The surface in question is a patch of loops, flanked by short stretches of helix and strand, on a Planctomycetia inosine-5'-monophosphate dehydrogenase, whose sequence here may represent a single domain. The binder is a nanobody (VHH) of 114 residues.

Target sequence: MTHARLEFSIMSVDPSNSIENAATEELTAADVMTPLSRTCSPFSTVTEAVMIFKEEDSDVVPVVDTGKPLGVVIDRDVALAVADNPDLAQQPVTAIMSKDVPSVAADASLDTVVHTMTTANSRIALVIDASSNLVGIVTWTELAKRLPIDAVTAILDAGETAEVHES

Starting nanobody: QVQLQESGGGLVQAGGSLRLSCAASGSISSDDVMGWYRQAPGKQREFVAISNSERTNYAGSVKGRFTISRDNAKNTVYLQMNSLEPEDTAVYYCNVLRDGEEYWGQGTQVTVSA

A model of the two together, with the target as the first chain:
Amino acid sequence: MTHARLEFSIMSVDPSNSIENAATEELTAADVMTPLSRTCSPFSTVTEAVMIFKEEDSDVVPVVDTGKPLGVVIDRDVALAVADNPDLAQQPVTAIMSKDVPSVAADASLDTVVHTMTTANSRIALVIDASSNLVGIVTWTELAKRLPIDAVTAILDAGETAEVHES
Amino acid sequence: QVQLQESGGGLVQAGGSLRLSCAASGSISSDDVMGWYRQAPGKQREFVAISNSERTNYAGSVKGRFTISRDNAKNTVYLQMNSLEPEDTAVYYCNVLRDGEEYWGQGTQVTVSA
Repeated sequence: MTHARLEFSIMSVDPSNSIENAATEELTAADVMTPLSRTCSPFSTVTEAVMIFKEEDSDVVPVVDTGKPLGVVIDRDVALAVADNPDLAQQPVTAIMSKDVPSVAADASLDTVVHTMTTANSRIALVIDASSNLVGIVTWTELAKRLPIDAVTAILDAGETAEVHES
Repeated sequence: QVQLQESGGGLVQAGGSLRLSCAASGSISSDDVMGWYRQAPGKQREFVAISNSERTNYAGSVKGRFTISRDNAKNTVYLQMNSLEPEDTAVYYCNVLRDGEEYWGQGTQVTVSA
């Protein structure tokens, strides 16, 4: 994170020209998130999660209870669970969901989002509103598309000491 | 802030029955999701049963033999386990999901002898 923060801080070479720097500093989690679409409940089956992966071309589905996020179902985790779970398709998603996914506020800066994800070693961050209701998801893949190339390069360089994922 | 305490475990012969209880320290509402999980030695924790006021689901290995229920007046969740088999031997954990938070009990040992 240190290198990415330094590059965000050193974006303009001209004090009067802050358009690129201001745009980066003004972007928030809400601006780069995938807005909430389909989610699973604690009673959703693994089959339902897989259908969402297929129909929305996604690799992650949030699990939500009364608007609050509990975790996420990740397509790789489903694939690995097949080995140990002959009844997997009919099991509830809570049996296999990942609970260690960090959250960020919808108005969090991109620097905060990157810091949170790298500190948690997570390719995913949940975006929540002031009432802790889920409003979207940030994935590293989508986040990287919206970051300046210098910021992406700095994160990849730092990733030699932390896991950086391609999906 | 919900504390959970399981009880009712013990040693039972195959074919026998046990009823597990899970007492909650606070009120249980109809929106709470109640669950039972178990962990046998050397294995990962596995799903057993999940329920709220409208839906109930069971693991295939226990369907028809186990029944989850609740008594909201007593703030207690139950697991009735019938036709027990040695493969049901595990520590059983109660779980409550409320407002995006999970609460777990400490577990109760169930041992089914042949």

Numbering is sequential along each chain, with no antibody scheme applied. Every structure and binding outcome comes from computation, and nothing is measured. The starting nanobody, which cannot be placed on the target with confidence, serves as the initial best design so far.

## Design 1: N52->M

N52->M replaces a CDR2 amide that has no reliable contacts with a longer, nonpolar side chain. The predicted outcome is a loss of affinity. The pose stays uncertain, so no contact explains the loss, and N52 is kept.

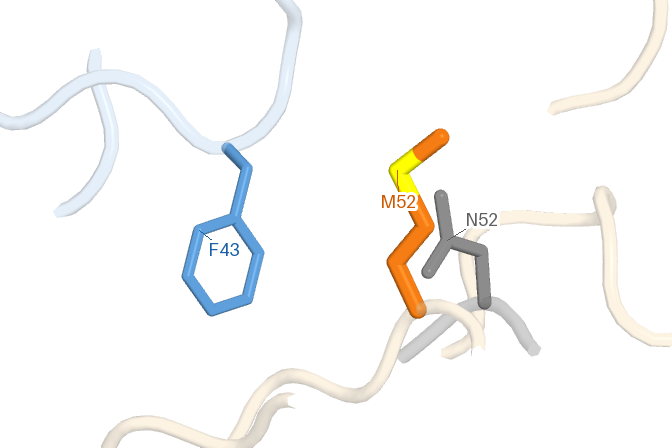
N52->M is shown with target F43, with the old side chain gray, the new one orange and target residues blue. In every panel, a dashed line is a polar contact in that particular model; the text counts only contacts that most of the models share.

## Design 2: I50->T

I50->T makes a CDR2 residue, also without known partners, smaller and more polar. In summary, it is a predicted setback. The hydroxyl brings no dependable pose, and the edit is dropped.

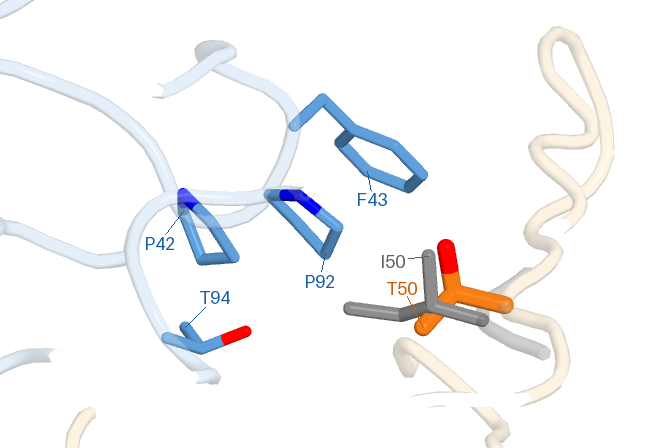
I50->T is shown with target P42, F43, P92 and T94.

## Design 3: V33->F

V33->F puts an aromatic ring in CDR1, where the valine's contacts are undefined. The call is that predicted binding is down. The placement remains too uncertain to suggest why, and V33 stays.

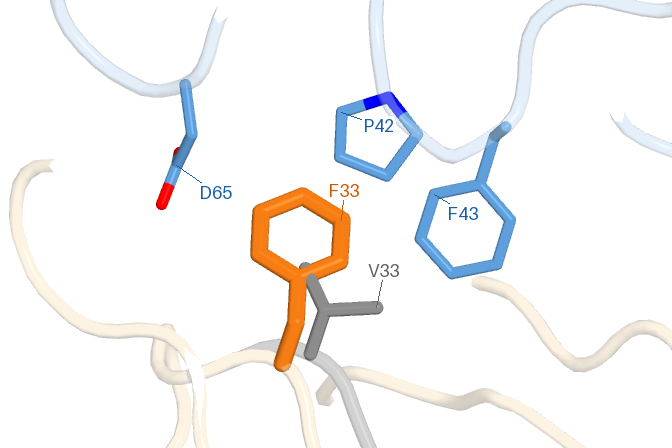
V33->F is shown with target P42, F43 and D65.

## Design 4: E102->F

E102->F trades a CDR3 acid with no established partner for a hydrophobic ring. The predicted outcome is essentially no change in affinity. The nanobody still finds no settled position, and E102 is retained.

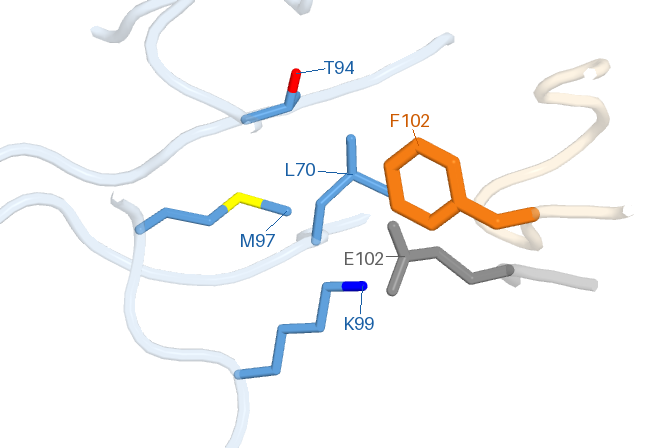
E102->F is shown with target L70, T94, M97 and K99.

## Design 5: G100->D

G100->D adds a charged side chain at a CDR3 glycine whose contacts are unknown. Overall, the modelled result is a setback. Losing glycine's flexibility may hinder the loop, but there is no trustworthy pose to check this against. G100 stays.

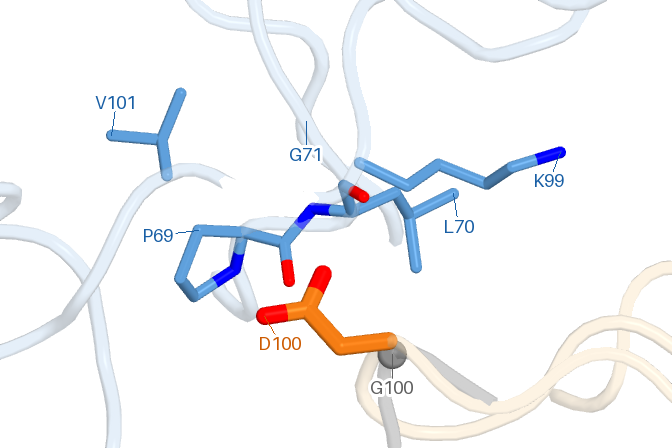
G100->D is shown with target P69, L70, G71, K99 and V101, the old binder overlaid on the new pose.

## Design 6: I50->K

I50->K gives CDR2 a long, positively charged side chain in place of the isoleucine, which has no reliable contacts. Here predicted binding is sharply up, and this becomes the best design so far.

A confident pose appears. K50 hydrogen-bonds to the backbone of target P42 and to T94, while lying against F43 and P92. Lysine probably fits because its hydrocarbon stem suits those rings and its amine reaches the oxygens beyond. Isoleucine has no such donor, and threonine is likely too short.

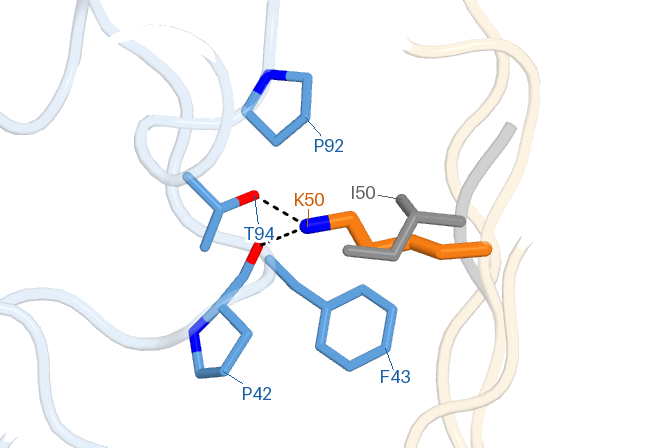
I50->K is shown with target P42, F43, P92 and T94.

## Design 7: V33->I

V33->I enlarges a CDR1 residue that now rests against target F43. Affinity is predicted to stay about the same. I33 touches P42 as well as F43, but binder D99 loses its backbone hydrogen bond to target D65. The extra packing brings no net benefit, and V33 remains.

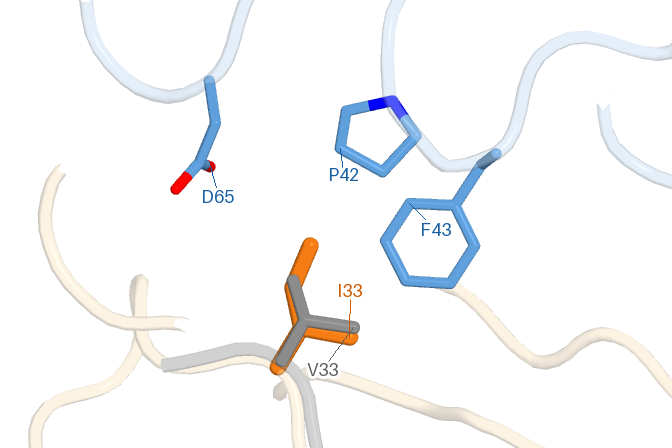
V33->I is shown with target P42, F43 and D65.

## Design 8: N57->M

N57->M replaces a CDR2 amide lying against target F43 with a flexible, nonpolar chain. In sum, it is a predicted improvement and is carried forward. M57 reaches both F43 and P92, and covering these nonpolar rings plausibly explains the gain. It comes despite binder D99 losing hydrogen bonds to target D65 and T66.

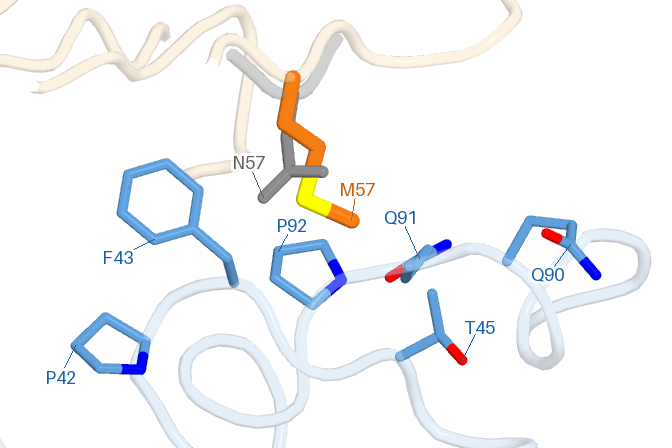
N57->M is shown with target P42, F43, T45, Q90, Q91 and P92.

## Design 9: R98->K

R98->K keeps the positive charge on a CDR3 residue that only grazes target D65. Predicted binding comes out flat. K98 is equally peripheral, which may be why the swap matters little, although binder L97 loses its contact with D65. R98 is kept.

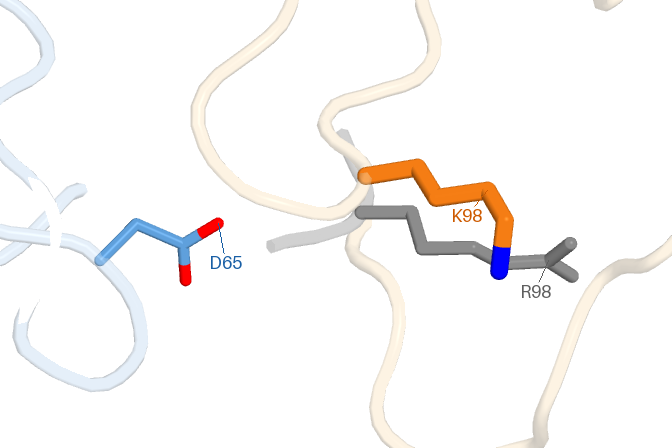
R98->K is shown with target D65.

## Design 10: D31->E

D31->E lengthens a CDR1 acid in marginal contact with target T66. The expected outcome is no real change in affinity. E31 still only brushes T66, and binder D99 regains a hydrogen bond to that residue without evident benefit. D31 stays.

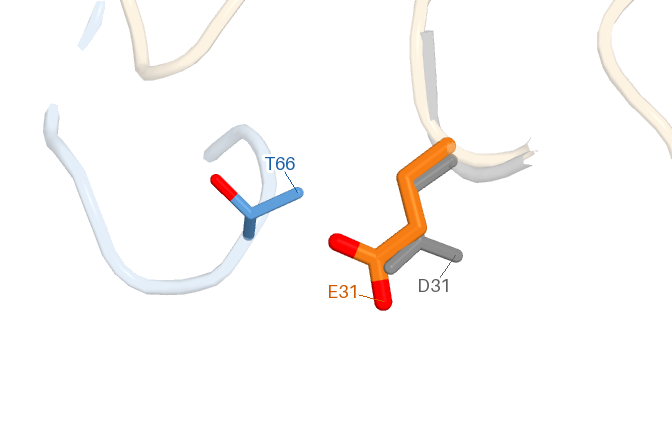
D31->E is shown with target T66.

## Design 11: S51->R

S51->R places a large cation at a CDR2 position that skims target F43. In summary, the change is predicted to be neutral. R51 makes no closer contact, suggesting that its added length lies away from the interface. Binder D99 recovers its backbone bond to target D65, but the edit is not adopted.

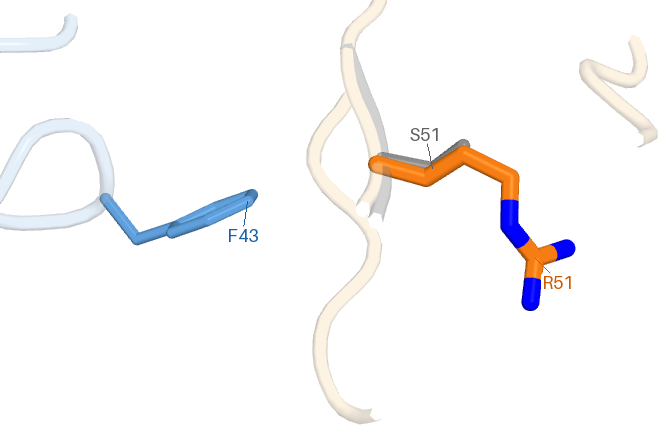
S51->R is shown with target F43.

## Design 12: K50->W

K50->W substitutes a bulky ring for the CDR2 lysine that bonds to target P42 and T94 and lies against F43 and P92. The call is that predicted binding is far down. The confident pose disappears, and K50 is retained. Tryptophan probably cannot fit the same space or reproduce the amine's bonds. Like isoleucine, it suggests that hydrophobicity alone is insufficient here.

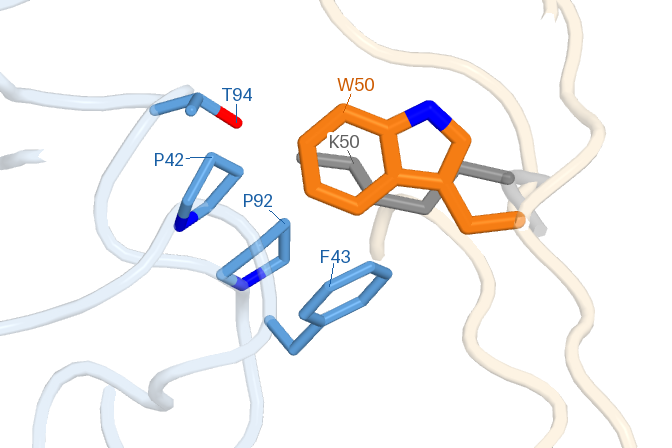
K50->W is shown with target P42, F43, P92 and T94.

## Design 13: L97->F

L97->F enlarges a CDR3 residue nestled against target P42, D65 and L70. The predicted outcome is a loss of affinity, so the edit is discarded. F97 keeps L70 but trades P42 and D65 for T94 and M97. Binder Y37 gains a hydrogen bond to target T94, while G100 loses its backbone bond to D65. The ring seems too large for the leucine's place and may shift the loop.

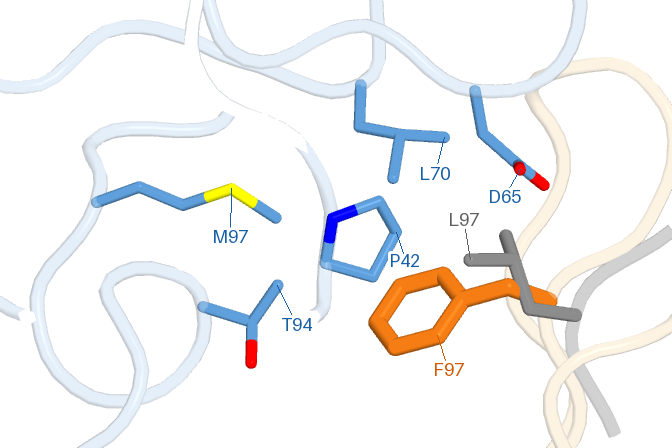
L97->F is shown with target P42, D65, L70, T94 and M97.

## Design 14: L97->I

L97->I keeps the size of the residue touching target P42, D65 and L70, but moves its branch nearer the backbone. Overall, it is a modelled improvement and becomes the best design so far.

I97 keeps the same partners. Binder Y37 gains a hydrogen bond to target T94, and D99 both restores its backbone bond to D65 and leans on K68. Isoleucine's shape may seat CDR3 more snugly. The Y37 bond alone is an unlikely explanation, since it also forms with phenylalanine.

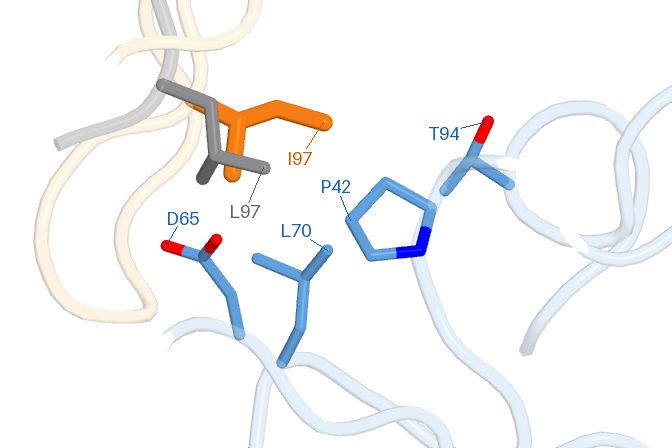
L97->I is shown with target P42, D65, L70 and T94.

## Design 15: R98->S

R98->S removes the charge and most of the bulk from the CDR3 residue at the fringe of target D65. Computed binding is flat, and R98 stays. S98 also scarcely meets D65. Binder Y37 gains contact with target A95 and D99 forms a salt bridge with K68, while D31 leaves T66. Together with the lysine result, this suggests that position 98 contributes little directly.

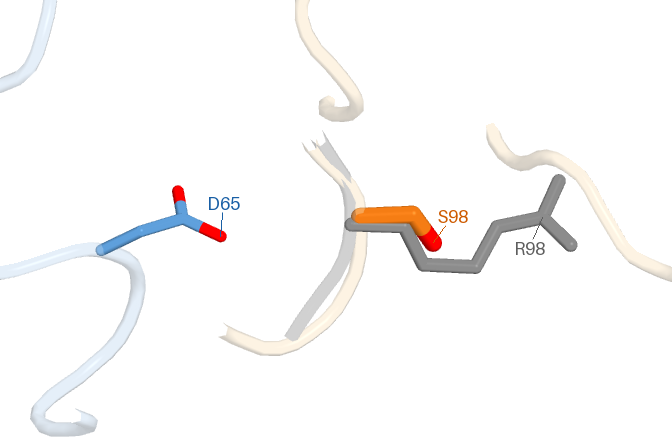
R98->S is shown with target D65.

## Design 16: E54->R

E54->R reverses the charge of a CDR2 residue with no persistent target contact. The predicted outcome is no appreciable change in affinity. R54 finds no partner either, so the position probably faces solvent. E54 is kept.

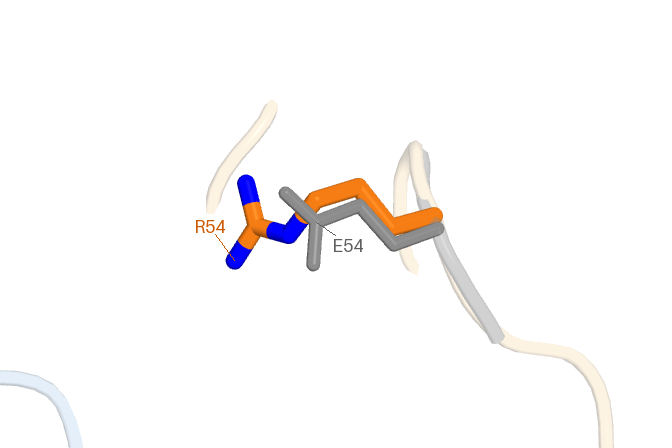
E54->R is shown with no target residue near enough to draw.

## Design 17: R55->N

R55->N shortens and neutralizes a CDR2 residue resting on target F43. In sum, the modelled effect is neutral. N55 preserves that contact, which apparently needs neither arginine's length nor its charge. R55 remains.

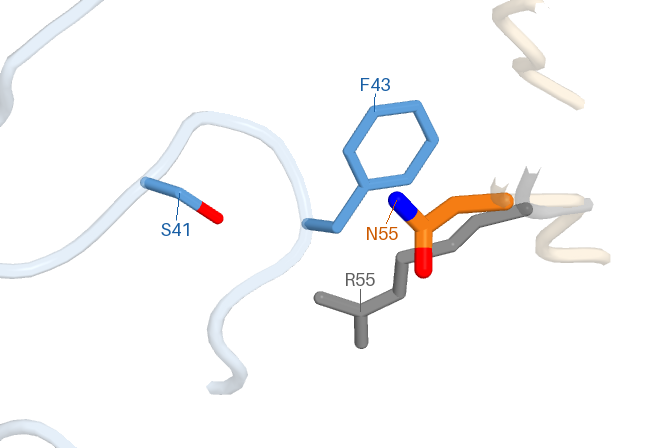
R55->N is shown with target S41 and F43.

## Design 18: G100->Y

G100->Y adds a large ring to the CDR3 glycine whose backbone hydrogen-bonds to target D65. Here predicted binding is down, and G100 is retained. Y100 lies against K68, but the backbone bond is gone. Binder I97 and D99 also lose their contacts with target D65, and D31 loses T66. As aspartate also fares poorly here, the loop may need glycine's small size or conformational freedom.

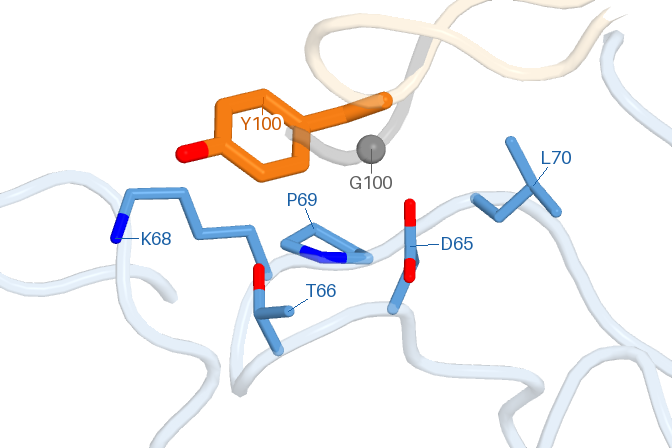
G100->Y is shown with target D65, T66, K68, P69 and L70.

## What the target wants

The best design overall is design 14, which carries I50->K, N57->M and L97->I. It has a confident modelled interface and is predicted to bind far better than the start.

Final nanobody: QVQLQESGGGLVQAGGSLRLSCAASGSISSDDVMGWYRQAPGKQREFVAKSNSERTMYAGSVKGRFTISRDNAKNTVYLQMNSLEPEDTAVYYCNVIRDGEEYWGQGTQVTVSA

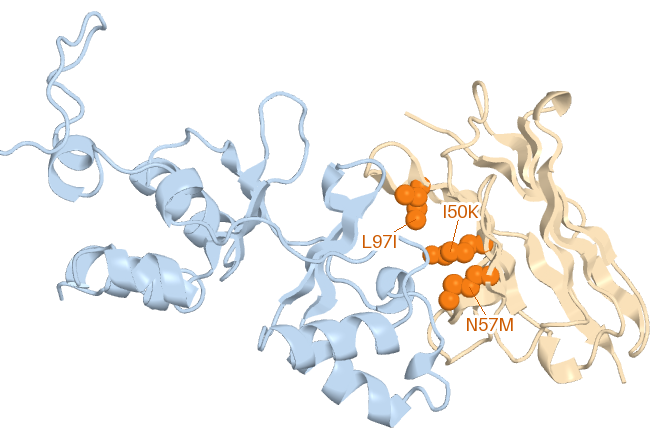
The final complex is shown with the target pale blue, the binder pale orange and the changed side chains as orange spheres.

The predictions favor a binder anchored at target P42, F43, P92 and T94. Binder position 50 matters most, and lysine is the only residue tried there that gives a confident pose, apparently by combining a slender nonpolar stem with a hydrogen-bonding tip. A flexible hydrophobic residue such as methionine at 57 extends the cover over F43 and P92. Binder V33, F47, N52 and R55 complete the packing around these rings, and Y37 bonds to target T94.

In CDR3, the predictions favor a compact, branched isoleucine at 97 against target P42, D65 and L70, and glycine at 100, where the backbones of binder D99 and G100 both bond to D65. Binder E102 forms a salt bridge with target K99, though its value in this pose is untested.

The substitutions tried at binder positions 31, 51, 54, 55 and 98 make little predicted difference. The edits to avoid are aromatic rings at 50, 97 and 100. Threonine at 50, phenylalanine at 33, methionine at 52 and aspartate at 100 are also disfavored, but on weaker evidence, because those comparisons lack a reliable pose.